Target, the Ig-like domain of mouse striated muscle-specific serine/threonine-protein kinase: PPVFHIKLKDQVLLEGEAATLLCLPAACPAPRISWMKDKQSLRSEPSVVIVSCKDGRQLLSIPRAGKRHAGLYECSATNVLGSITSSCTVA

Starting antibody Fv, numbered sequentially along each chain: VH: QVELVQSGAEVKKPGESLKISCKGSGYTFAAYKVGWVRQAPGKGLEWMGEILPGFSALEYSPSFQGQVTISADKSISTAYLQWSSLKASDTAMYYCARDNQGINGLDYWGQGTLVTVSS VL: DIALTQPASVSGSPGQSITISCTGTSSGNFGPSFFSWYQQHPGKAPKLMIYEDSDRPSGVSNRFSGSKSGNTASLTISGLQAEDEADYYCSSDDKSQGMLVFGGGTKLTVL

Predicted starting complex, target first:
Amino acid sequence: PPVFHIKLKDQVLLEGEAATLLCLPAACPAPRISWMKDKQSLRSEPSVVIVSCKDGRQLLSIPRAGKRHAGLYECSATNVLGSITSSCTVA
Amino acid sequence: QVELVQSGAEVKKPGESLKISCKGSGYTFAAYKVGWVRQAPGKGLEWMGEILPGFSALEYSPSFQGQVTISADKSISTAYLQWSSLKASDTAMYYCARDNQGINGLDYWGQGTLVTVSS
Amino acid sequence: DIALTQPASVSGSPGQSITISCTGTSSGNFGPSFFSWYQQHPGKAPKLMIYEDSDRPSGVSNRFSGSKSGNTASLTISGLQAEDEADYYCSSDDKSQGMLVFGGGTKLTVL
Repeated sequence: PPVFHIKLKDQVLLEGEAATLLCLPAACPAPRISWMKDKQSLRSEPSVVIVSCKDGRQLLSIPRAGKRHAGLYECSATNVLGSITSSCTVA
Repeated sequence: QVELVQSGAEVKKPGESLKISCKGSGYTFAAYKVGWVRQAPGKGLEWMGEILPGFSALEYSPSFQGQVTISADKSISTAYLQWSSLKASDTAMYYCARDNQGINGLDYWGQGTLVTVSS
Repeated sequence: DIALTQPASVSGSPGQSITISCTGTSSGNFGPSFFSWYQQHPGKAPKLMIYEDSDRPSGVSNRFSGSKSGNTASLTISGLQAEDEADYYCSSDDKSQGMLVFGGGTKLTVL
């Protein structure tokens, strides 16, 4: 079943500055990753960029933070053995 | 109609610099990684590294770290691979490919750029 | 560190099924992740045939199927046709090195 070696952490946004959420899921079999904000599916866009690194790190980057970016963020890792979610509040 | 079009073949001498290009169209260029894959004559595929243009994230294979520079200019939907000083051993076909995080695969490939380095 | 081992060549007759194997060996804490398979005809760019162990991209014939058991991925081609003659590469991520690894390739000959 999936686990997180690095979990998301709560953050405080500074308007106009960059913010990055980081987690490191691990699983065998390899997990599928998805992100949510405020219980809604998140897709990568220029203002909120999702990156999956070859070393397994999962990043959600907000290049220029604004009030609209505040909320509950969740990263889910799922495989045939189970599903696990790491969440954080961003203010 | 996703398409990656690479710059033309190059014939170079050892010690010269080179920058080859890969222009993407038919998709949101900055939303996908662009990877570079080398294939020496008669040999297999080697992943060199990749870049996410919109995020400026870079990952290099350890074998190529410090040997080449991968970059991108998202305003013209183009990724680059460059050498500051070519060696004869750099003779190879170089492919760019779109690395699709959604499926974990290189789903579209450029036509390749043949680089020949000889005295 | 992950190495992917494929047979150098396989052969089959038109209409037969063949299977190409790809076995991952690891040193350290990480095994292979999802496997992908690429087909490459001479002088052409590779084409993605299978991703995430068993899924097919749109436009890839259902004669191509993928599976995985443990650290071994398999590409099966049923109803072998002359145009299937090509090189086939498996790939998987090596998370410890932060890179994509390809197998050495398998030349498929259709007799």

Every structure and binding outcome described here is a computational prediction, not a measurement.

## Step 1: light 34 and 98

Light Phe34Leu/Gly98Tyr gives a large predicted loss against the starting design, which is retained. Light Phe34, in CDR-L1, lies against target Ala30 and Pro31, while light Gly98, in CDR-L3, only grazes target Lys54 and Asp55. The variant cannot be placed reliably on the target. Losing an aromatic face beside a proline and adding bulk at a flexible glycine are both plausible causes.

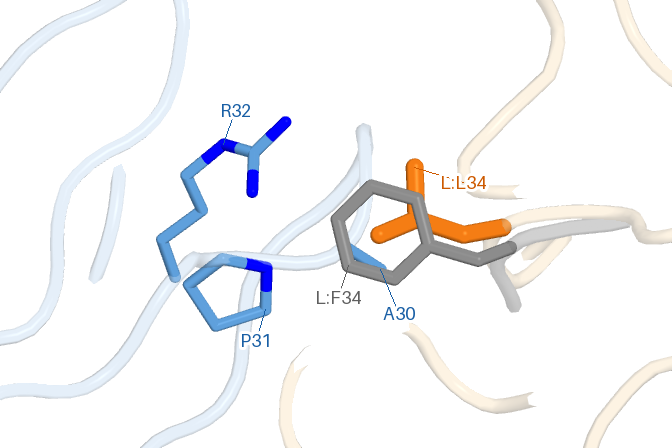
Light Phe34Leu overlaid on the earlier pose, with the old side chain gray, the new one orange, and target Ala30, Pro31 and Arg32 blue. Only one of the repeated predictions is pictured each time, with dashes for its possible hydrogen bonds; the discussion ignores those that don't recur across predictions.

## Step 2: heavy 55

Heavy Phe55Ile, in CDR-H2, yields a predicted gain and becomes the best design so far. The phenylalanine rests on target Val51, Leu59 and Ser61, whereas the isoleucine sits against target Val49. A compact, branched hydrophobic side chain may fit this part of the strand surface more comfortably than a ring does.

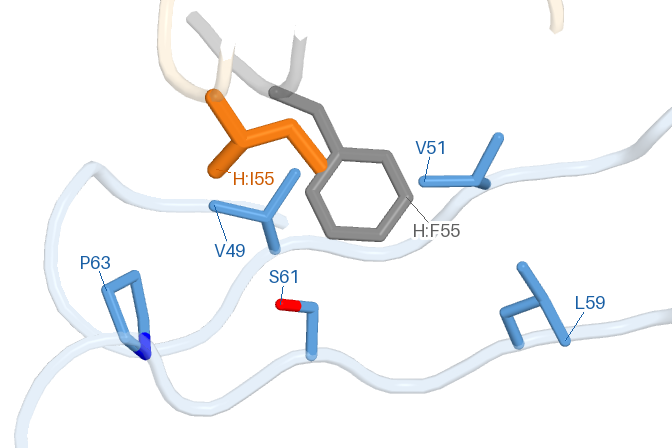
Heavy Phe55Ile with target Val49, Val51, Leu59, Ser61 and Pro63.

## Step 3: light 33

With light Ser33Ile, the predicted loss is large, and serine is kept. This CDR-L1 serine makes only marginal contact with target Ala30, and the variant has no dependable modelled complex. So faint a contact does not explain the result, although the loop may lack room for a larger residue.

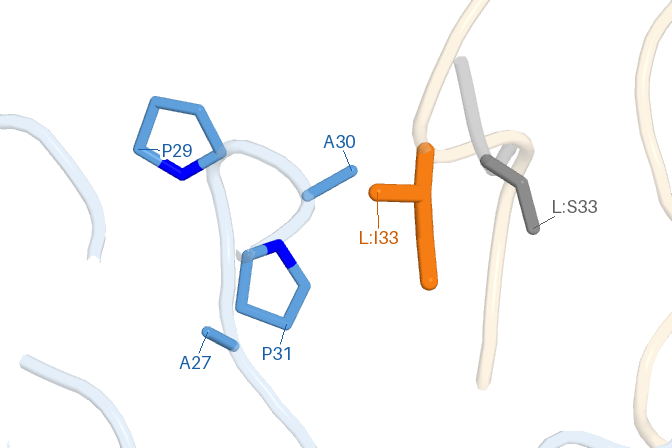
Light Ser33Ile on the earlier pose, with target Ala27, Pro29, Ala30 and Pro31.

## Step 4: heavy 59 and light 93

Heavy Glu59Gln/light Asp93Tyr produces a large predicted loss and is dropped. Heavy Glu59, in CDR-H2, lies along target Cys53 and Lys54 and hydrogen-bonds to the lysine's backbone. Light Asp93, in CDR-L3, just reaches the same lysine. The new contacts are uncertain. Removing two negative charges near a positive residue may be costly, as may the tyrosine's bulk.

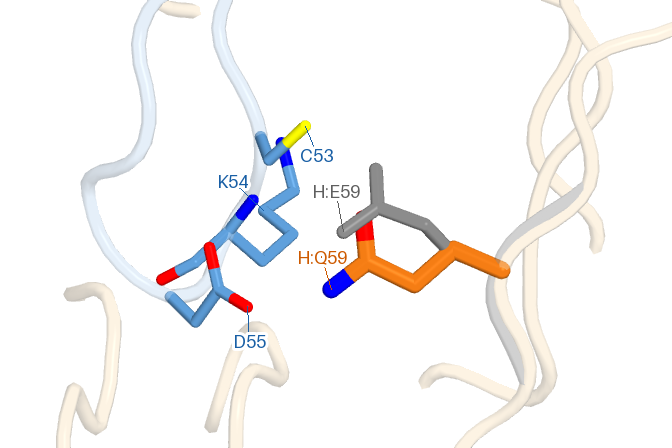
Heavy Glu59Gln on the earlier pose, with target Cys53, Lys54 and Asp55.

## Step 5: light 93

Light Asp93His leads to a large predicted loss and is set aside. The aspartate has little direct contact with target Lys54, yet the histidine variant has no well-defined binding position. This single substitution shows that the site is sensitive in its own right, perhaps because a small acid suits the lysine's surroundings better than a mostly neutral ring.

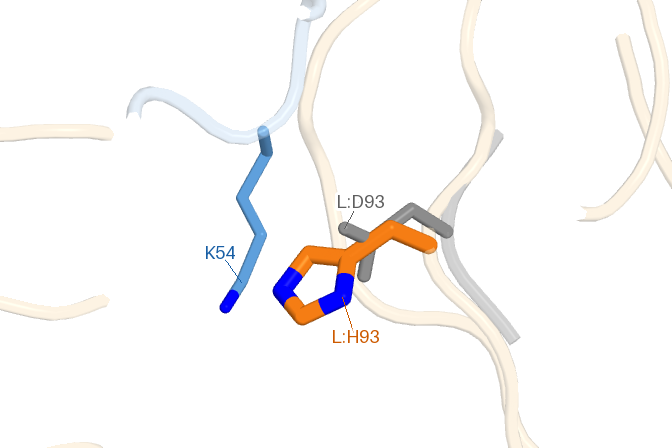
Light Asp93His on the earlier pose, with target Lys54.

## Step 6: heavy 50 and 101

For heavy Glu50Val/Gln101Asn, the result is a large predicted loss, and neither substitution is kept. Heavy Glu50, in CDR-H2, forms a salt bridge with target Lys54. Heavy Gln101, in CDR-H3, hydrogen-bonds to the backbone of target Ile50 and Ser52. No reliable complex emerges, but valine cannot form the salt bridge, and asparagine may be too short to reach the strand. Their effects cannot be separated here.

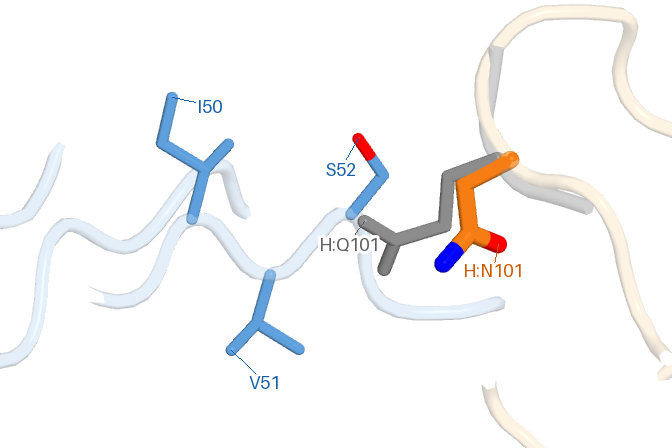
Heavy Gln101Asn on the earlier pose, with target Ile50, Val51 and Ser52.

## Step 7: heavy 54 and 57

Heavy Gly54Gln/Ala57Phe brings a large predicted gain, and both substitutions join heavy Ile55 in the best design so far. Neither of the small original CDR-H2 residues touches the target consistently. Heavy Gln54 now meets target Pro46 and Val49, and heavy Phe57 covers target Val51, Cys53 and Leu59.

The larger side chains probably help by burying nonpolar surface, including part of the patch that heavy Phe55 covers in the starting design. Because they arrive together, the gain belongs to the pair.

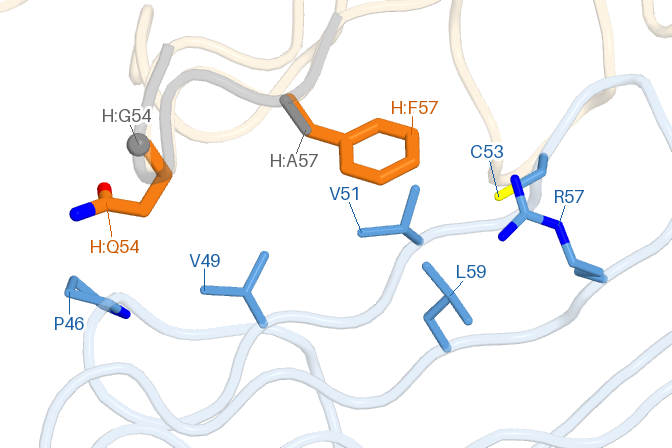
Heavy Gly54Gln/Ala57Phe with target Pro46, Val49, Val51, Cys53, Arg57 and Leu59.

## Step 8: heavy 59

Heavy Glu59Leu results in a predicted loss, so glutamate stays. Leucine still touches target Lys54 but gives up the hydrogen bond to its backbone and the contact with target Cys53. Heavy Glu50, light Asp93 and light Leu100 gain packing against the lysine, which apparently does not make up for what the glutamate provides.

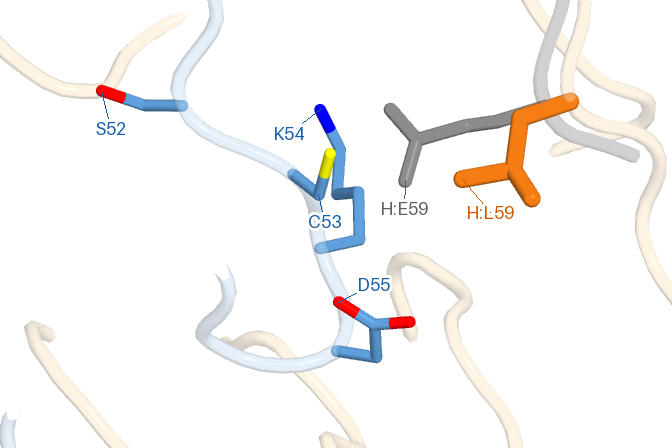
Heavy Glu59Leu with target Ser52, Cys53, Lys54 and Asp55.

## Step 9: heavy 54 and 101

Heavy Gln54Leu/Gln101Asn shows a predicted loss and is not carried forward. Heavy Leu54 preserves the contacts with target Pro46 and Val49. Heavy Asn101, however, only brushes target Ile50, losing the glutamine's backbone hydrogen bonds and its packing against target Val51 and Ser52. The shortened amide is therefore the likelier cause, though it is not tested alone. The loss comes despite a new backbone hydrogen bond between light Asn29 and target His5, and new packing of light Pro32 against target Cys28.

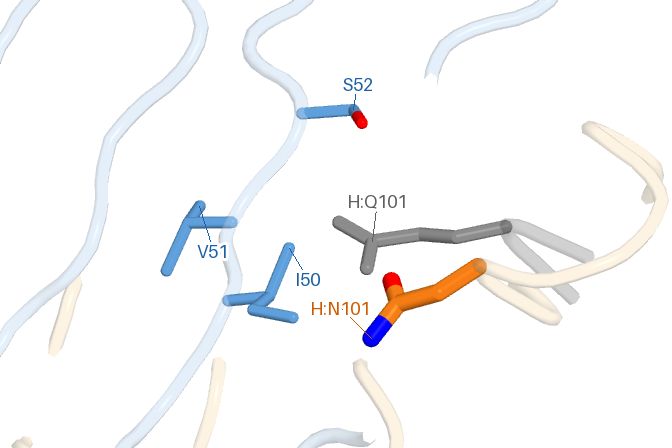
Heavy Gln101Asn with target Ile50, Val51 and Ser52.

## Step 10: heavy 99 and light 52

Heavy Asp99Asn/light Glu52Leu incurs a large predicted loss and is discarded. Both original residues form salt bridges: heavy Asp99, in CDR-H3, with target Lys54, and light Glu52, in CDR-L2, with target Arg32. The variant's placement is unresolved. Neither replacement is charged, so the loss plausibly reflects weaker charge pairing at one or both sites.

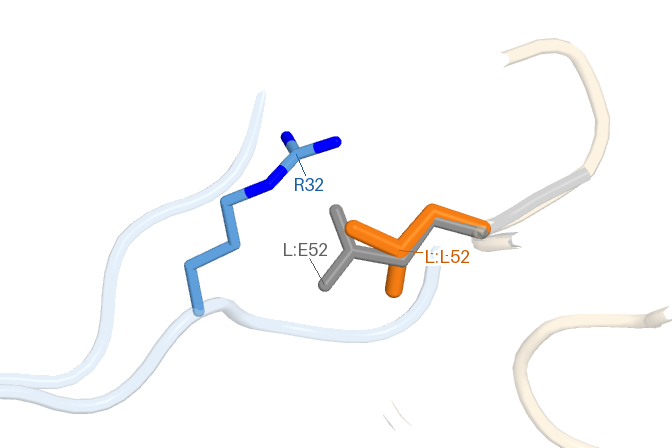
Light Glu52Leu on the earlier pose, with target Arg32.

## Step 11: heavy 33

Heavy Lys33Gln, in CDR-H1, gives a predicted loss, and lysine is retained. It hydrogen-bonds to the backbone of target Ser52 while sitting near the like charge of target Lys54. Glutamine removes that potential repulsion but also loses the bond, and only skims the target lysine. The hydrogen bond seems to be worth more than the charge relief.

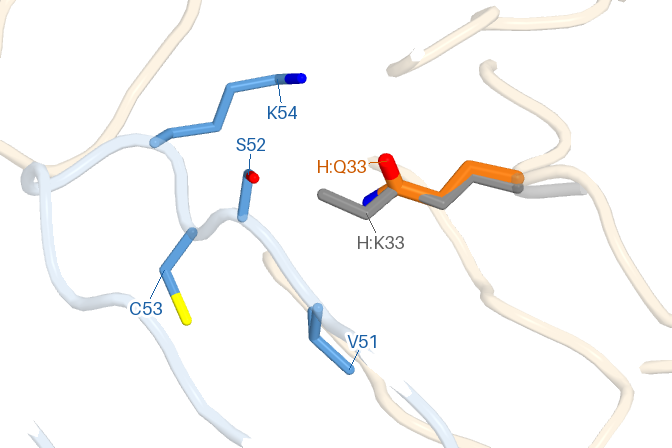
Heavy Lys33Gln with target Val51, Ser52, Cys53 and Lys54.

## Step 12: light 33 and 99

After light Ser33Arg/Met99Ile, a large predicted loss leaves the best design so far unchanged. Before and after, light residue 33 grazes target Ala30, and light residue 99, in CDR-L3, grazes target Lys54. The contacts thus offer no explanation. A need for a small residue at light 33 would agree with step 3, but the isoleucine may also contribute.

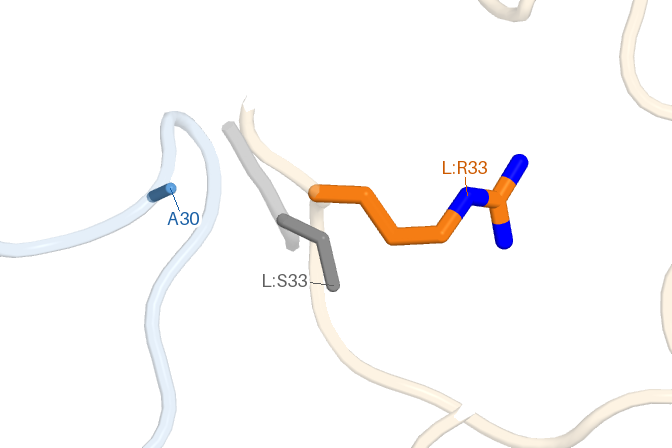
Light Ser33Arg with target Ala30.

## Step 13: light 94

Light Asp94Gln, in CDR-L3, causes a large predicted loss and is not adopted. The aspartate is only marginally in contact with target Lys54, and the variant has no trustworthy binding geometry. Direct contacts do not account for the loss. The aspartate might support the loop's shape or add to the negative charge around the lysine.

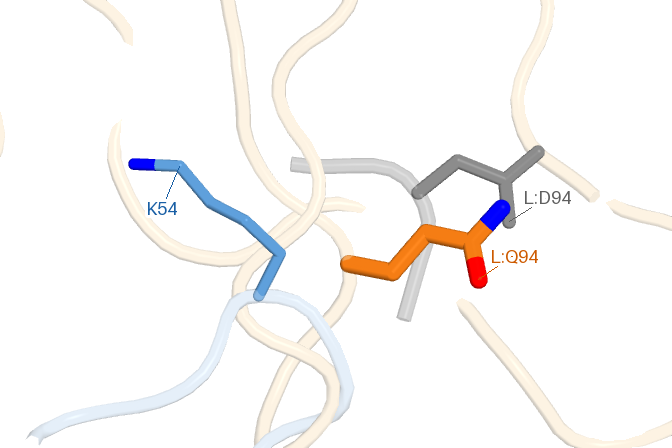
Light Asp94Gln on the earlier pose, with target Lys54.

## Step 14: light 34

With light Phe34Met comes a predicted loss, and phenylalanine remains. In the best design so far, its ring spans target Ala30, Pro31 and Arg32. Methionine keeps the alanine and arginine contacts but loses the proline, while light Pro32 gains packing against target Cys28. A flat aromatic face probably suits target Pro31 better than a flexible chain, which is consistent with step 1.

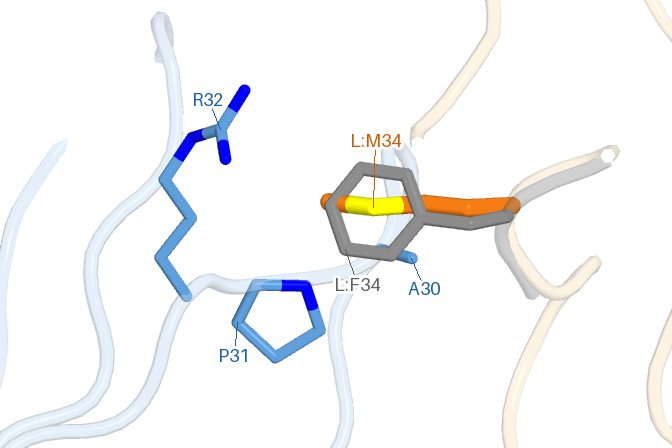
Light Phe34Met with target Ala30, Pro31 and Arg32.

## Step 15: heavy 52 and 99

Heavy Leu52Ile/Asp99Trp yields a large predicted loss and is dropped. Heavy Leu52, in CDR-H2, lightly touches target Val49, Ile50 and Val51, and heavy Asp99 pairs with target Lys54. The variant's contacts cannot be assigned reliably. Tryptophan removes a charge and may crowd the lysine, although altered branching at heavy 52 could matter too.

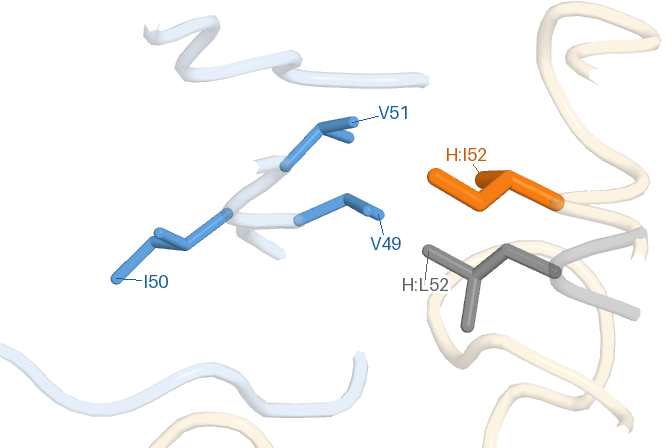
Heavy Leu52Ile with target Val49, Ile50 and Val51.

## Step 16: heavy 99 and light 32

Heavy Asp99Ala/light Pro32Leu registers a predicted loss, and both original residues stay. Alanine gives up the salt bridge to target Lys54 and makes no lasting contact. In CDR-L1, the proline skims target Ala27, Cys28, Ala30 and Pro31, whereas leucine skims only Ala30. The missing charge or a less rigid loop could be responsible. The loss is milder than in steps 10 and 15, suggesting that this salt bridge alone does not explain those results.

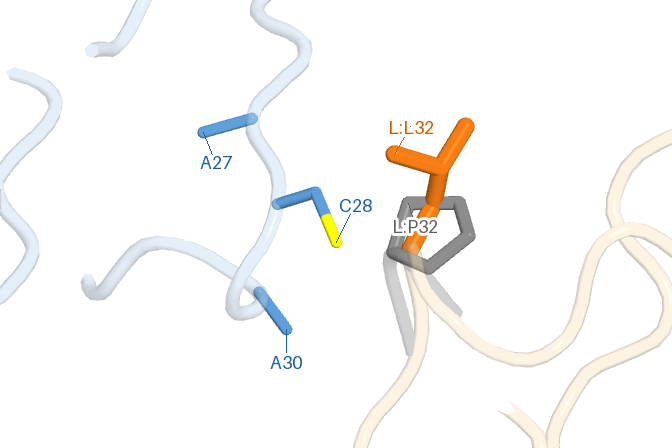
Light Pro32Leu with target Ala27, Cys28 and Ala30.

## Step 17: heavy 59 and 101

For heavy Glu59Trp/Gln101Leu, the predicted loss is large, and the pair is set aside. Both original side chains hydrogen-bond to the target backbone, the glutamate at Lys54 and the glutamine at Ile50 and Ser52. The modelled complex is unreliable, but these hydrophobic replacements are unlikely to reproduce the bonds, in keeping with steps 8 and 9.

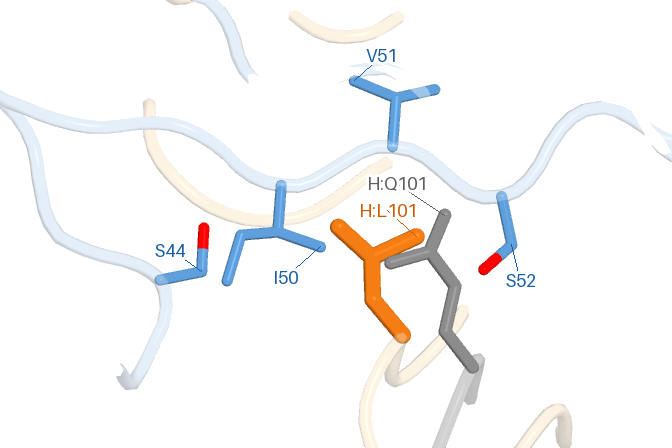
Heavy Gln101Leu with target Ser44, Ile50, Val51 and Ser52.

## Step 18: light 93

Light Asp93Glu produces a large predicted loss, so aspartate is kept. In the best design so far, it forms a salt bridge with target Lys54, while the variant cannot be positioned with confidence. Glutamate has the same charge and is one methylene longer. Together with the histidine and tyrosine variants, this suggests a tight limit on size that charge cannot offset.

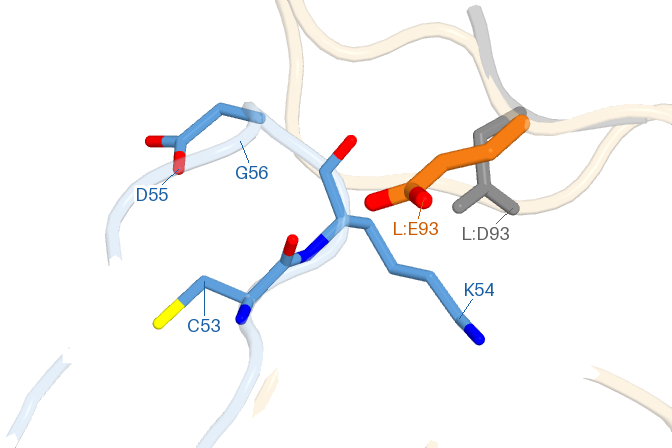
Light Asp93Glu on the earlier pose, with target Cys53, Lys54, Asp55 and Gly56.

## Final design and target preferences

The best design overall is that of step 7, carrying heavy Gly54Gln/Phe55Ile/Ala57Phe. It shows a large predicted gain over the start, and its interface is modelled with confidence.

Final sequence: VH: QVELVQSGAEVKKPGESLKISCKGSGYTFAAYKVGWVRQAPGKGLEWMGEILPQISFLEYSPSFQGQVTISADKSISTAYLQWSSLKASDTAMYYCARDNQGINGLDYWGQGTLVTVSS VL: DIALTQPASVSGSPGQSITISCTGTSSGNFGPSFFSWYQQHPGKAPKLMIYEDSDRPSGVSNRFSGSKSGNTASLTISGLQAEDEADYYCSSDDKSQGMLVFGGGTKLTVL

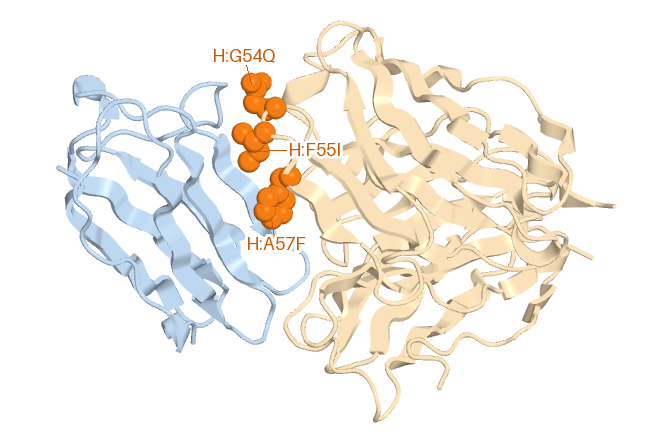
The final complex, with the target pale blue, the binder pale orange and the side chains that differ from the start as orange spheres.

The predictions favor a binder that covers the target's nonpolar patch of Pro46, Val49, Val51, Cys53 and Leu59. The preferred arrangement is a compact hydrophobic residue at heavy 55, with glutamine at heavy 54 and an aromatic ring at heavy 57 together. At target Ala30, Pro31 and Arg32, they favor a second ring, light Phe34, with light Glu52 supplying a salt bridge to the arginine.

They also favor surrounding target Lys54 with acids at heavy 50, heavy 99 and light 93, the last specifically aspartate, while heavy Trp47 lies against the lysine. Along the target backbone from Ile50 to Lys54, they favor long polar side chains that can hydrogen-bond: heavy Lys33, Glu59 and Gln101. The evidence for heavy 50, 99 and 101 and light 52 comes only from paired substitutions.

By these predictions, the changes to avoid are neutralizing the acids, shortening the backbone-binding residues or making them hydrophobic, and removing the ring at light 34. Light Ser33 and Asp94 are also best left in place, since even these residues with little target contact show large predicted losses when replaced.